# Shaping a minibinder against a Lactobacillaceae protein-tyrosine-phosphatase

The binder covers a patch of loops and short helical stretches on a protein-tyrosine-phosphatase from Lactobacillaceae. Here, exposed leucine, isoleucine and tryptophan side chains lie among polar and charged ones. The binder is a helical protein of 78 residues that lays its second helix across this surface.

Target sequence: MKVIFVCLGNICRSPMAEAMFKKMVAEAGLADQITIGSAGTSNIAEGSPADSRTKAILDKYHIKDDGMIARQLQDRDYYDADYIIAMDQMNVRDAKDMAPAGLENKVHGIFKATPGKENCYIVDPWITHRFQDTYDSLSEALPNWLAKLKKEIK

Starting binder: GLKFTPKHVSRETLEEIEGMSPNMKELKMLSVRQFLADFKLNLQEGFKGPEDIEEYKEEAKELLEILKMMKAEAEAAQ

Predicted complex (target, then binder):
Amino acid sequence: MKVIFVCLGNICRSPMAEAMFKKMVAEAGLADQITIGSAGTSNIAEGSPADSRTKAILDKYHIKDDGMIARQLQDRDYYDADYIIAMDQMNVRDAKDMAPAGLENKVHGIFKATPGKENCYIVDPWITHRFQDTYDSLSEALPNWLAKLKKEIK
Amino acid sequence: GLKFTPKHVSRETLEEIEGMSPNMKELKMLSVRQFLADFKLNLQEGFKGPEDIEEYKEEAKELLEILKMMKAEAEAAQ
């Protein structure tokens, strides 16, 4: 099972989601069964580390920063991943537009697995400067994704 | 506090932009454009965002001014 989290630049939201979900998957004993990555819809930040404010949030919650480096979402990611999970509406639209034909349906919004909030999204904290809000939203959405993947692994 | 009038971009925002490399400024501009597009789409589809829609509208206005400033700066740097 492979999951790729996607935002615009792969420096704020998707690195936070990747690191958080890696910890959750490991704590659930599923690290050998669920592979987790992240990417951006843009290549503008390629080669950059995660934003220092994202790293500060991860450090606050004692979550490993595995030295994540920004990269653009590639065709191979659509073939390899079971789920491409995008942070906001524009990320969903861009990731679907970039998809090889017939693989657009692998793209989902971050709250898609959260009952009653399927159409909610996570605003870019690079705009709002509210990185704690990003963490709080991911803390709500990610457990529902883990529950969904657990059922599908069986 | 007293930072914002219609004529001013926040000091925090100015400092952030000043510290950016050219490619990071380009990414910031794209990020602002996507935020504004997402905000417009949310309004059309019955937005269920922040508790105060008027505060959200004021944030969008400020971001539009930031976009104008950064576009002018990018054009001058050609």

All structures and binding effects here are computed, not measured. Each variant is compared with the reference, meaning the best design so far, beginning with the starting binder.

## 1. S31R

Problem: Binder Ser31, in helix 2, hydrogen-bonds to target Asp124 and rests against Ile127. If S31R were made, would you predict a stronger or weaker binder?

Solution: Weaker, so serine stays. The arginine cannot be placed reliably in the model. It may be too long for the space that serine occupies.

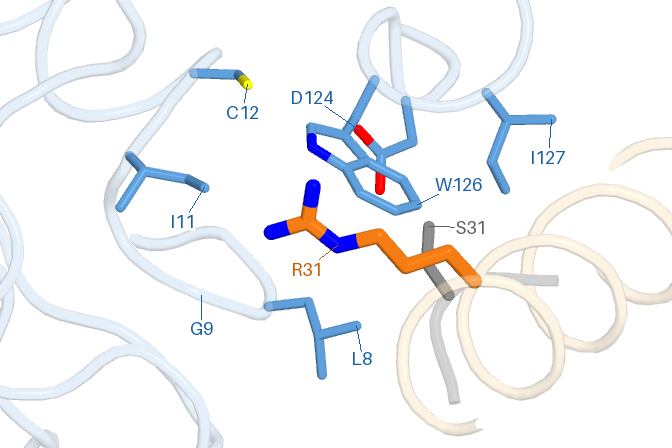
S31R near target Asp124, Trp126 and Ile127, with the old side chain gray, the new one orange and target residues blue. These views use one predicted model apiece and draw its polar contacts as dashes; the description keeps to bonds found in a majority of the models.

## 2. K28Y

Problem: Binder Lys28, in helix 2, lies against target Trp126 and hydrogen-bonds to its backbone. Any predicted binding penalty from K28Y?

Solution: None; it's a bonus, and this variant becomes the reference. Tyrosine contacts target Trp126 and Ile127. Its ring probably covers these nonpolar residues well enough to outweigh losing the backbone bond, along with another from binder Asn23 to target Ile44.

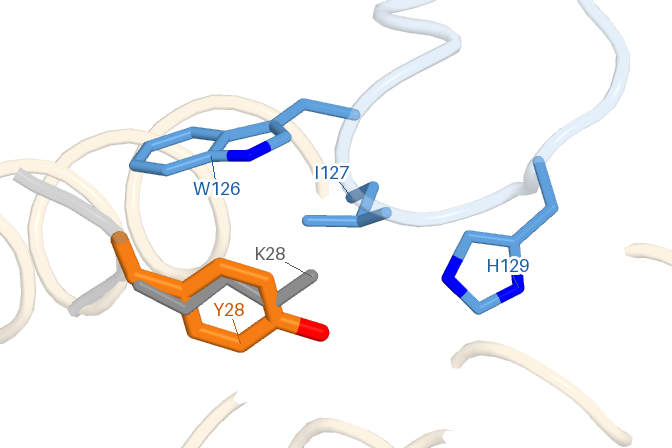
K28Y beside target Trp126, Ile127 and His129.

## 3. E59D

Problem: In the reference, binder Glu59 of helix 3 only grazes target Thr128 and Arg130. Is E59D predicted to harm binding?

Solution: No, it is predicted to help greatly, and it is carried forward. Asp59 forms a salt bridge with target Arg130, suggesting that the shorter side chain positions the charge better. Nearby, binder Glu55 meets Arg130, and binder Tyr56 trades contact with target Val123 for a hydrogen bond to Tyr121.

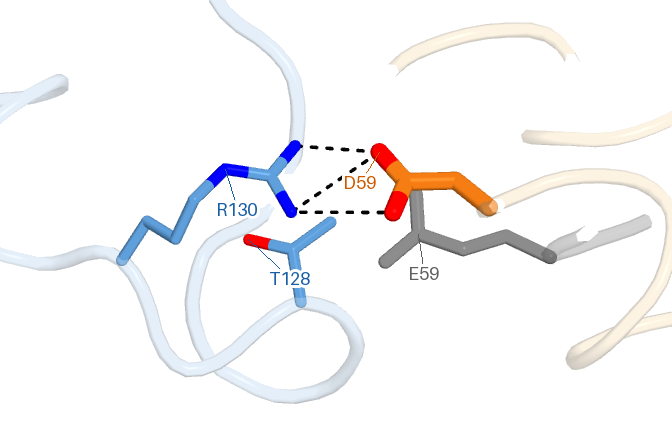
E59D beside target Thr128 and Arg130.

## 4. L27D

Problem: Binder Leu27, in helix 2, nestles among target Leu8, Gly9, Ile44 and Trp126. Can you tell whether predicted binding gets worse or better with L27D?

Solution: Far worse, most likely, so leucine stays. The model gives no dependable arrangement to inspect, but burying a charge among nonpolar groups is usually costly.

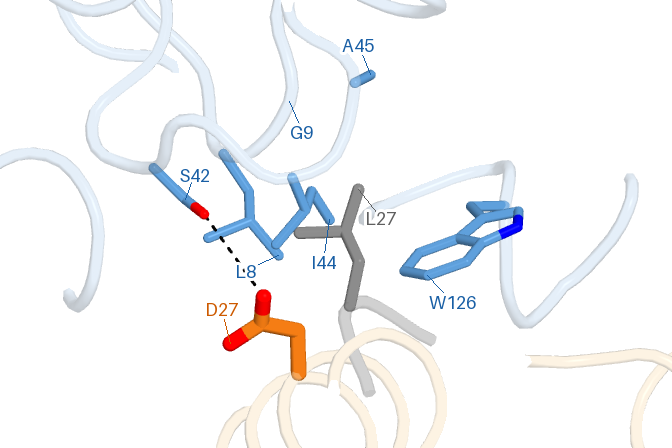
L27D among target Leu8, Gly9, Ile44 and Trp126.

## 5. L30V

Problem: Binder Leu30, in helix 2, leans on target Leu8. With L30V, would you expect a stronger or weaker binder?

Solution: Neither; the prediction is comparable to before, and the reference stands. Valine still reaches target Leu8, so a smaller nonpolar side chain seems sufficient.

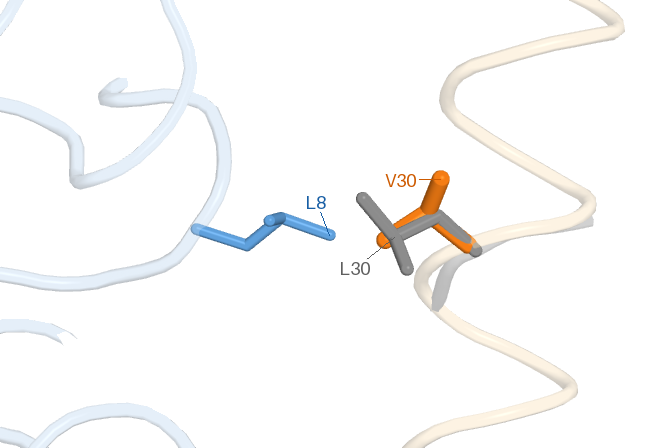
L30V beside target Leu8.

## 6. L27T

Problem: L27T puts threonine where binder Leu27 meets target Leu8, Gly9, Ile44 and Trp126. Any predicted binding penalty?

Solution: Yes, a large one, and the mutation is dropped. Threonine touches only target Leu8, the binder shifts, and binder Glu16 loses its salt bridge to target Arg53. Since uncharged threonine and charged aspartate both fare badly, this site probably needs leucine's nonpolar bulk.

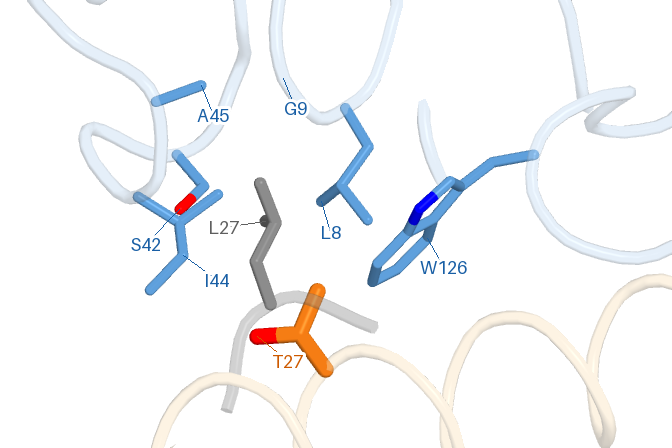
L27T among target Leu8, Gly9, Ile44 and Trp126.

## 7. M24L

Problem: Binder Met24, early in helix 2, lies against target Trp126. Is M24L expected to harm binding?

Solution: Yes, it is predicted to be harmful, so methionine stays. Leucine still contacts the tryptophan, while a distant hydrogen bond from binder Asn42 to target Gln89 disappears. Flexible methionine may fit the ring better than branched leucine, though the contacts do not settle this.

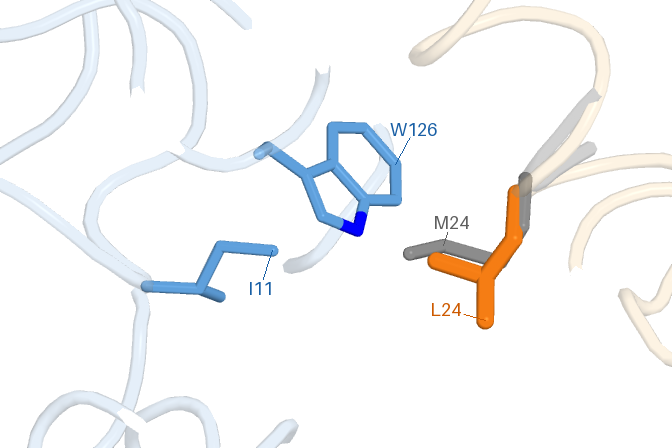
M24L near target Ile11 and Trp126.

## 8. E16Q

Problem: Binder Glu16, in helix 1, forms a salt bridge with target Arg53 and a hydrogen bond with His129. Does modelled binding get worse or better with E16Q?

Solution: Worse, most likely, and the reference holds. Glutamine hydrogen-bonds to both partners and to the backbone of target Trp126. These neutral bonds apparently cannot replace the charge pairing.

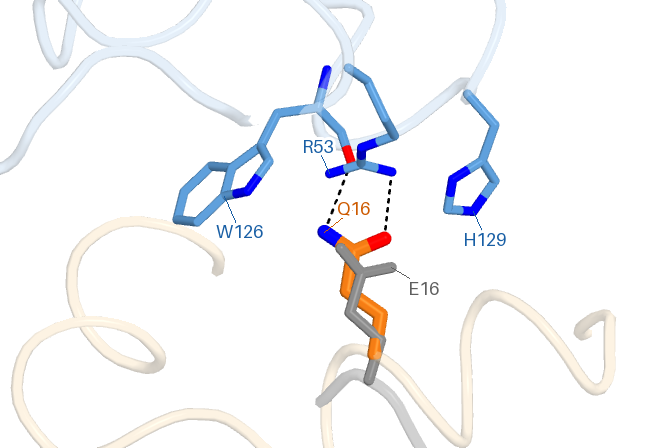
E16Q near target Arg53, Trp126 and His129.

## 9. E26Q

Problem: Binder Glu26, in helix 2, rests on target Ile44. If E26Q were made, would you predict stronger or weaker binding?

Solution: Neither; it is comparable to before, and glutamate stays. Glutamine only brushes target Ile44. With no salt bridge to lose, the charge here seems to matter little.

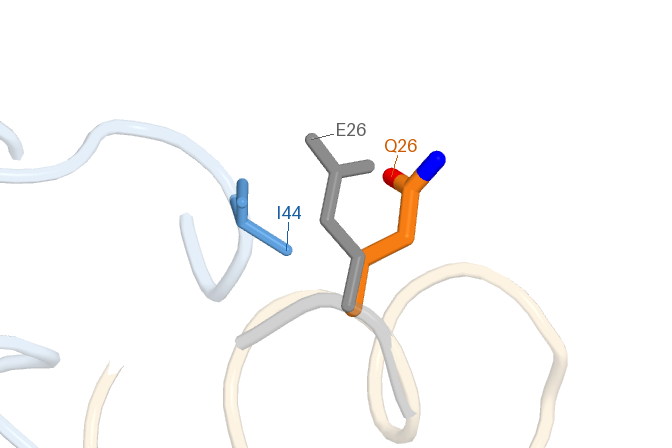
E26Q beside target Ile44.

## 10. E55Q

Problem: Binder Glu55, in helix 3, lies against target Arg130 and forms a salt bridge with it, close to target Asp133. Any predicted binding penalty from E55Q?

Solution: None; it's a bonus, giving a new reference. Glutamine keeps the contact with target Arg130 without the salt bridge. Relief from repulsion by Asp133 probably outweighs that loss, especially as binder Asp59 already pairs with the arginine.

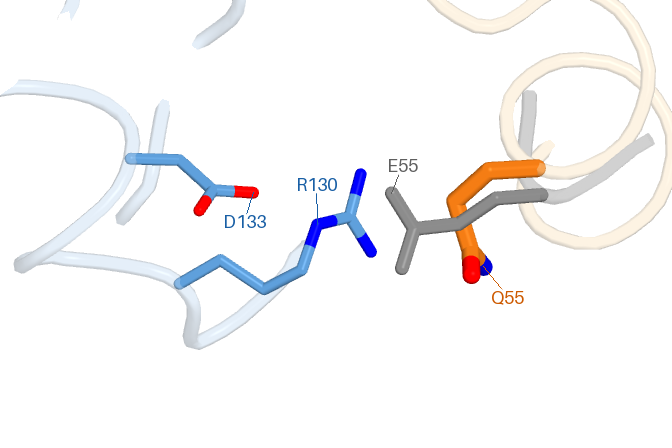
E55Q near target Arg130 and Asp133.

## 11. L63A

Problem: Binder Leu63, in helix 3, touches target Ile127. Is L63A predicted to harm binding?

Solution: No, it is likely neutral, and the reference is unchanged. Alanine scarcely reaches target Ile127, while binder Tyr28 gains a hydrogen bond to the backbone of target Trp126. The leucine contact may be minor, or small adjustments may offset its loss.

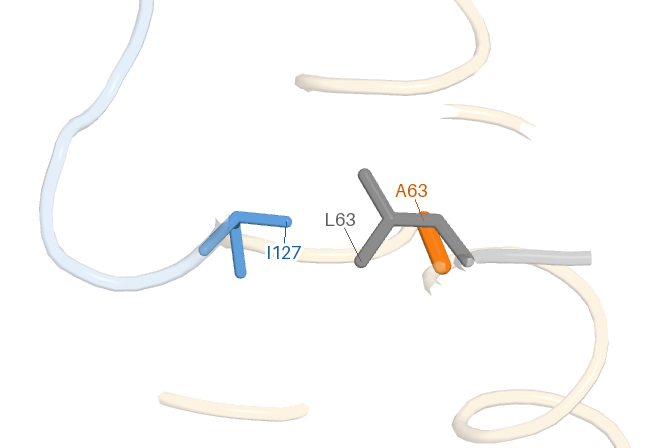
L63A beside target Ile127.

## 12. N23E

Problem: Binder Asn23, early in helix 2, makes only glancing contact with target Ile44. Can you tell whether predicted binding gets worse or better with N23E?

Solution: Most likely neither, so asparagine stays. Glutamate makes equally faint contact, which suggests that this position contributes little.

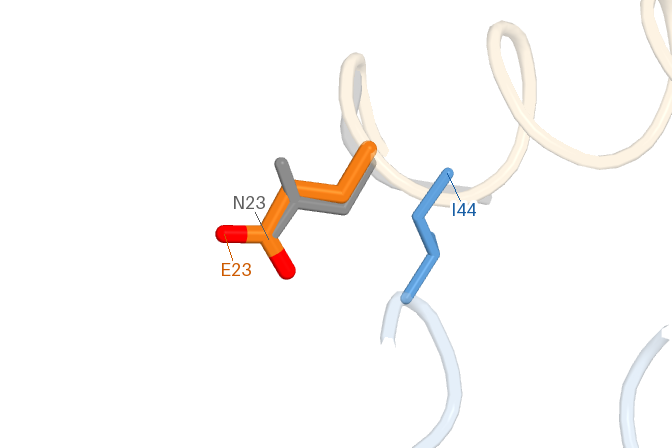
N23E beside target Ile44.

## 13. L30F

Problem: L30F places an aromatic ring where binder Leu30 meets target Leu8. Would you expect a stronger or weaker binder?

Solution: Weaker, by prediction, and leucine is retained. Phenylalanine still touches target Leu8, so the contacts alone do not explain the drop. Given that valine is tolerated, the ring may be too bulky.

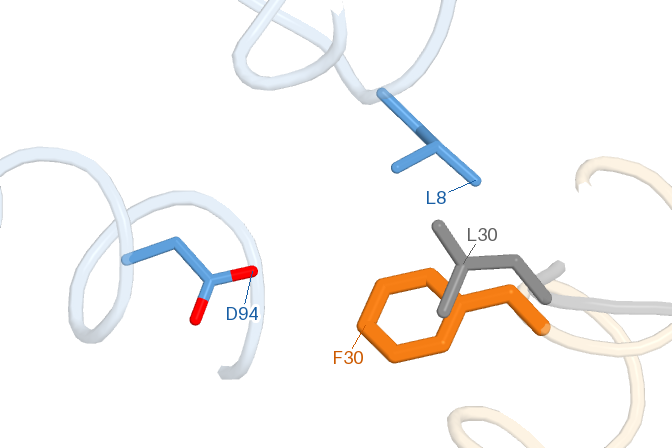
L30F near target Leu8 and Asp94.

## 14. Q34D

Problem: Binder Gln34, in helix 2, contacts target Met90 and hydrogen-bonds to Asp94. Any predicted binding penalty from Q34D?

Solution: None, and no bonus either; the reference stands. Aspartate still touches target Met90, but loses the hydrogen bond and brings a like charge near Asp94. These contacts do not explain the absence of a penalty.

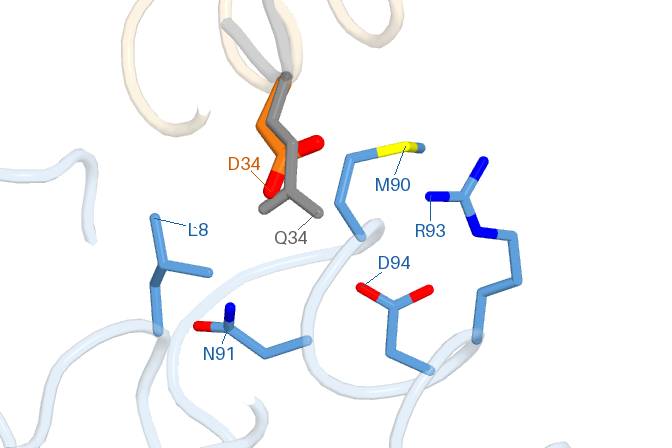
Q34D near target Met90, Arg93 and Asp94.

## 15. L41T

Problem: Binder Leu41, late in helix 2, skims target Gln89 and Met90. Is L41T expected to harm binding?

Solution: No, the prediction is neutral, and leucine stays. Threonine just reaches target Gln89. Unlike binder Leu27, this leucine probably has little packing to lose.

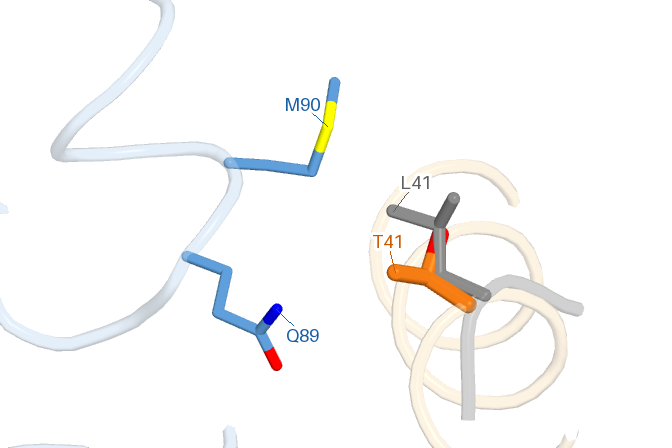
L41T near target Gln89 and Met90.

## 16. L63M

Problem: L63M puts a more flexible side chain where binder Leu63 touches target Ile127. Does modelled binding get worse or better?

Solution: Most likely neither, and the mutation is not kept. Methionine preserves the contact. Together with the alanine variant, this suggests a position that is indifferent to size over this range.

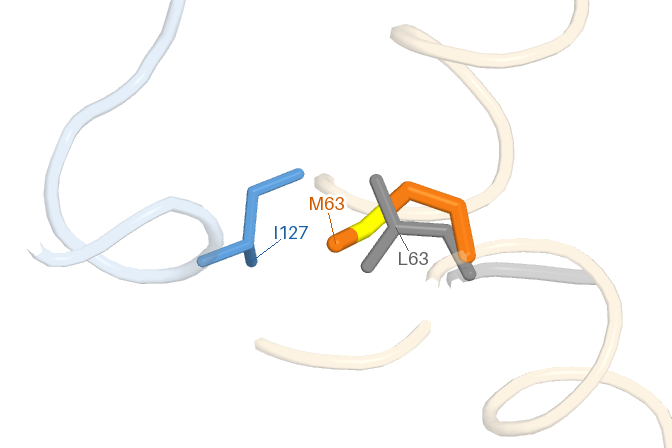
L63M beside target Ile127.

## 17. N42D

Problem: Binder Asn42, late in helix 2, hydrogen-bonds to target Tyr121. If N42D were made, would you predict a stronger or weaker binder?

Solution: Stronger, and this variant becomes the reference. Aspartate hydrogen-bonds to target Gln89 and Tyr121 and rests against the tyrosine. Binder Asp38 gains a hydrogen bond to the backbone of target Met90, and the backbones of binder Lys48 and target Tyr121 also bond. The carboxylate, a strong hydrogen-bond acceptor, may organize this polar region.

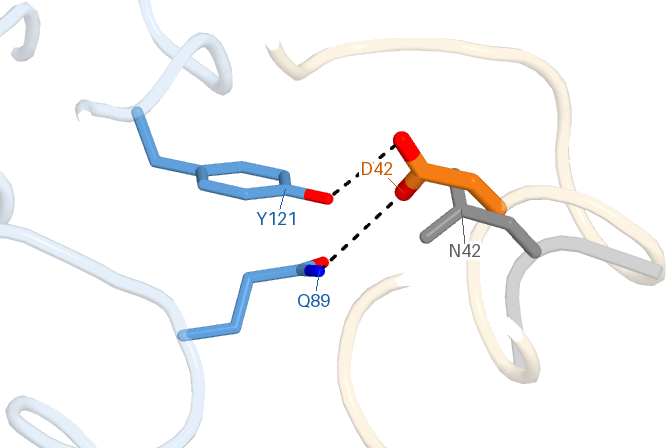
N42D beside target Gln89 and Tyr121.

## 18. E51F

Problem: Binder Glu51, in the loop before helix 3, forms a salt bridge with target Lys117 and sits near target Glu140. Any predicted binding penalty from E51F?

Solution: None, and no bonus either, so glutamate stays. Phenylalanine settles against target Tyr121 and Val123. New packing and reduced repulsion may balance the loss of the salt bridge and of binder Lys48's backbone bond.

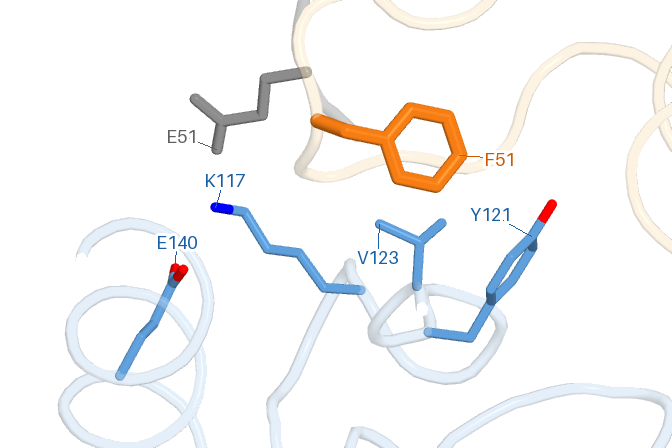
E51F near target Lys117, Tyr121, Val123 and Glu140.

## What this target wants from a binder

The best design carries K28Y/N42D/E55Q/E59D. It is predicted to bind far better than the starting binder, and its interface is modelled with confidence.

Final binder: GLKFTPKHVSRETLEEIEGMSPNMKELYMLSVRQFLADFKLDLQEGFKGPEDIEQYKEDAKELLEILKMMKAEAEAAQ

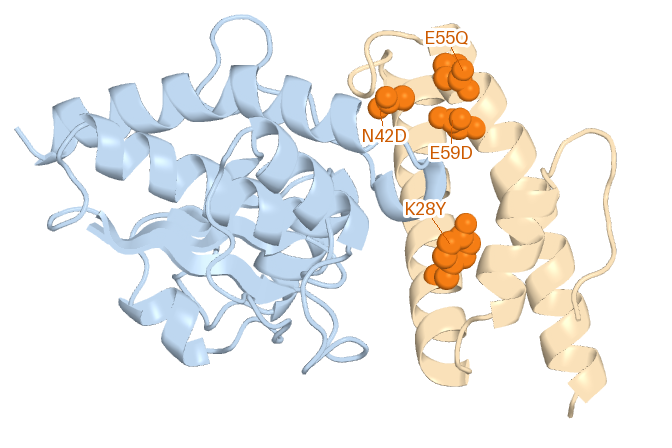
The final complex, with the target pale blue, the binder pale orange and the side chains changed by K28Y/N42D/E55Q/E59D as orange spheres.

The predictions favor a nonpolar center on helix 2, covering target Leu8, Ile44, Trp126 and Ile127. Binder position 27 does best with leucine, position 24 with methionine and position 28 with tyrosine, while position 31 prefers small serine to arginine.

Around that center, they favor carefully placed charges: binder Glu16 against target Arg53, binder Asp59 against target Arg130, and binder Asp42 bonding to target Gln89 and Tyr121. Neutral glutamine is preferred at binder position 55, near target Asp133.

The predictions argue most strongly against small polar or acidic residues at binder position 27, and also against phenylalanine at 30 or removing the charge at 16. Binder positions 23, 26, 34, 41, 51 and 63 tolerate the mutations tried, with no predicted gain.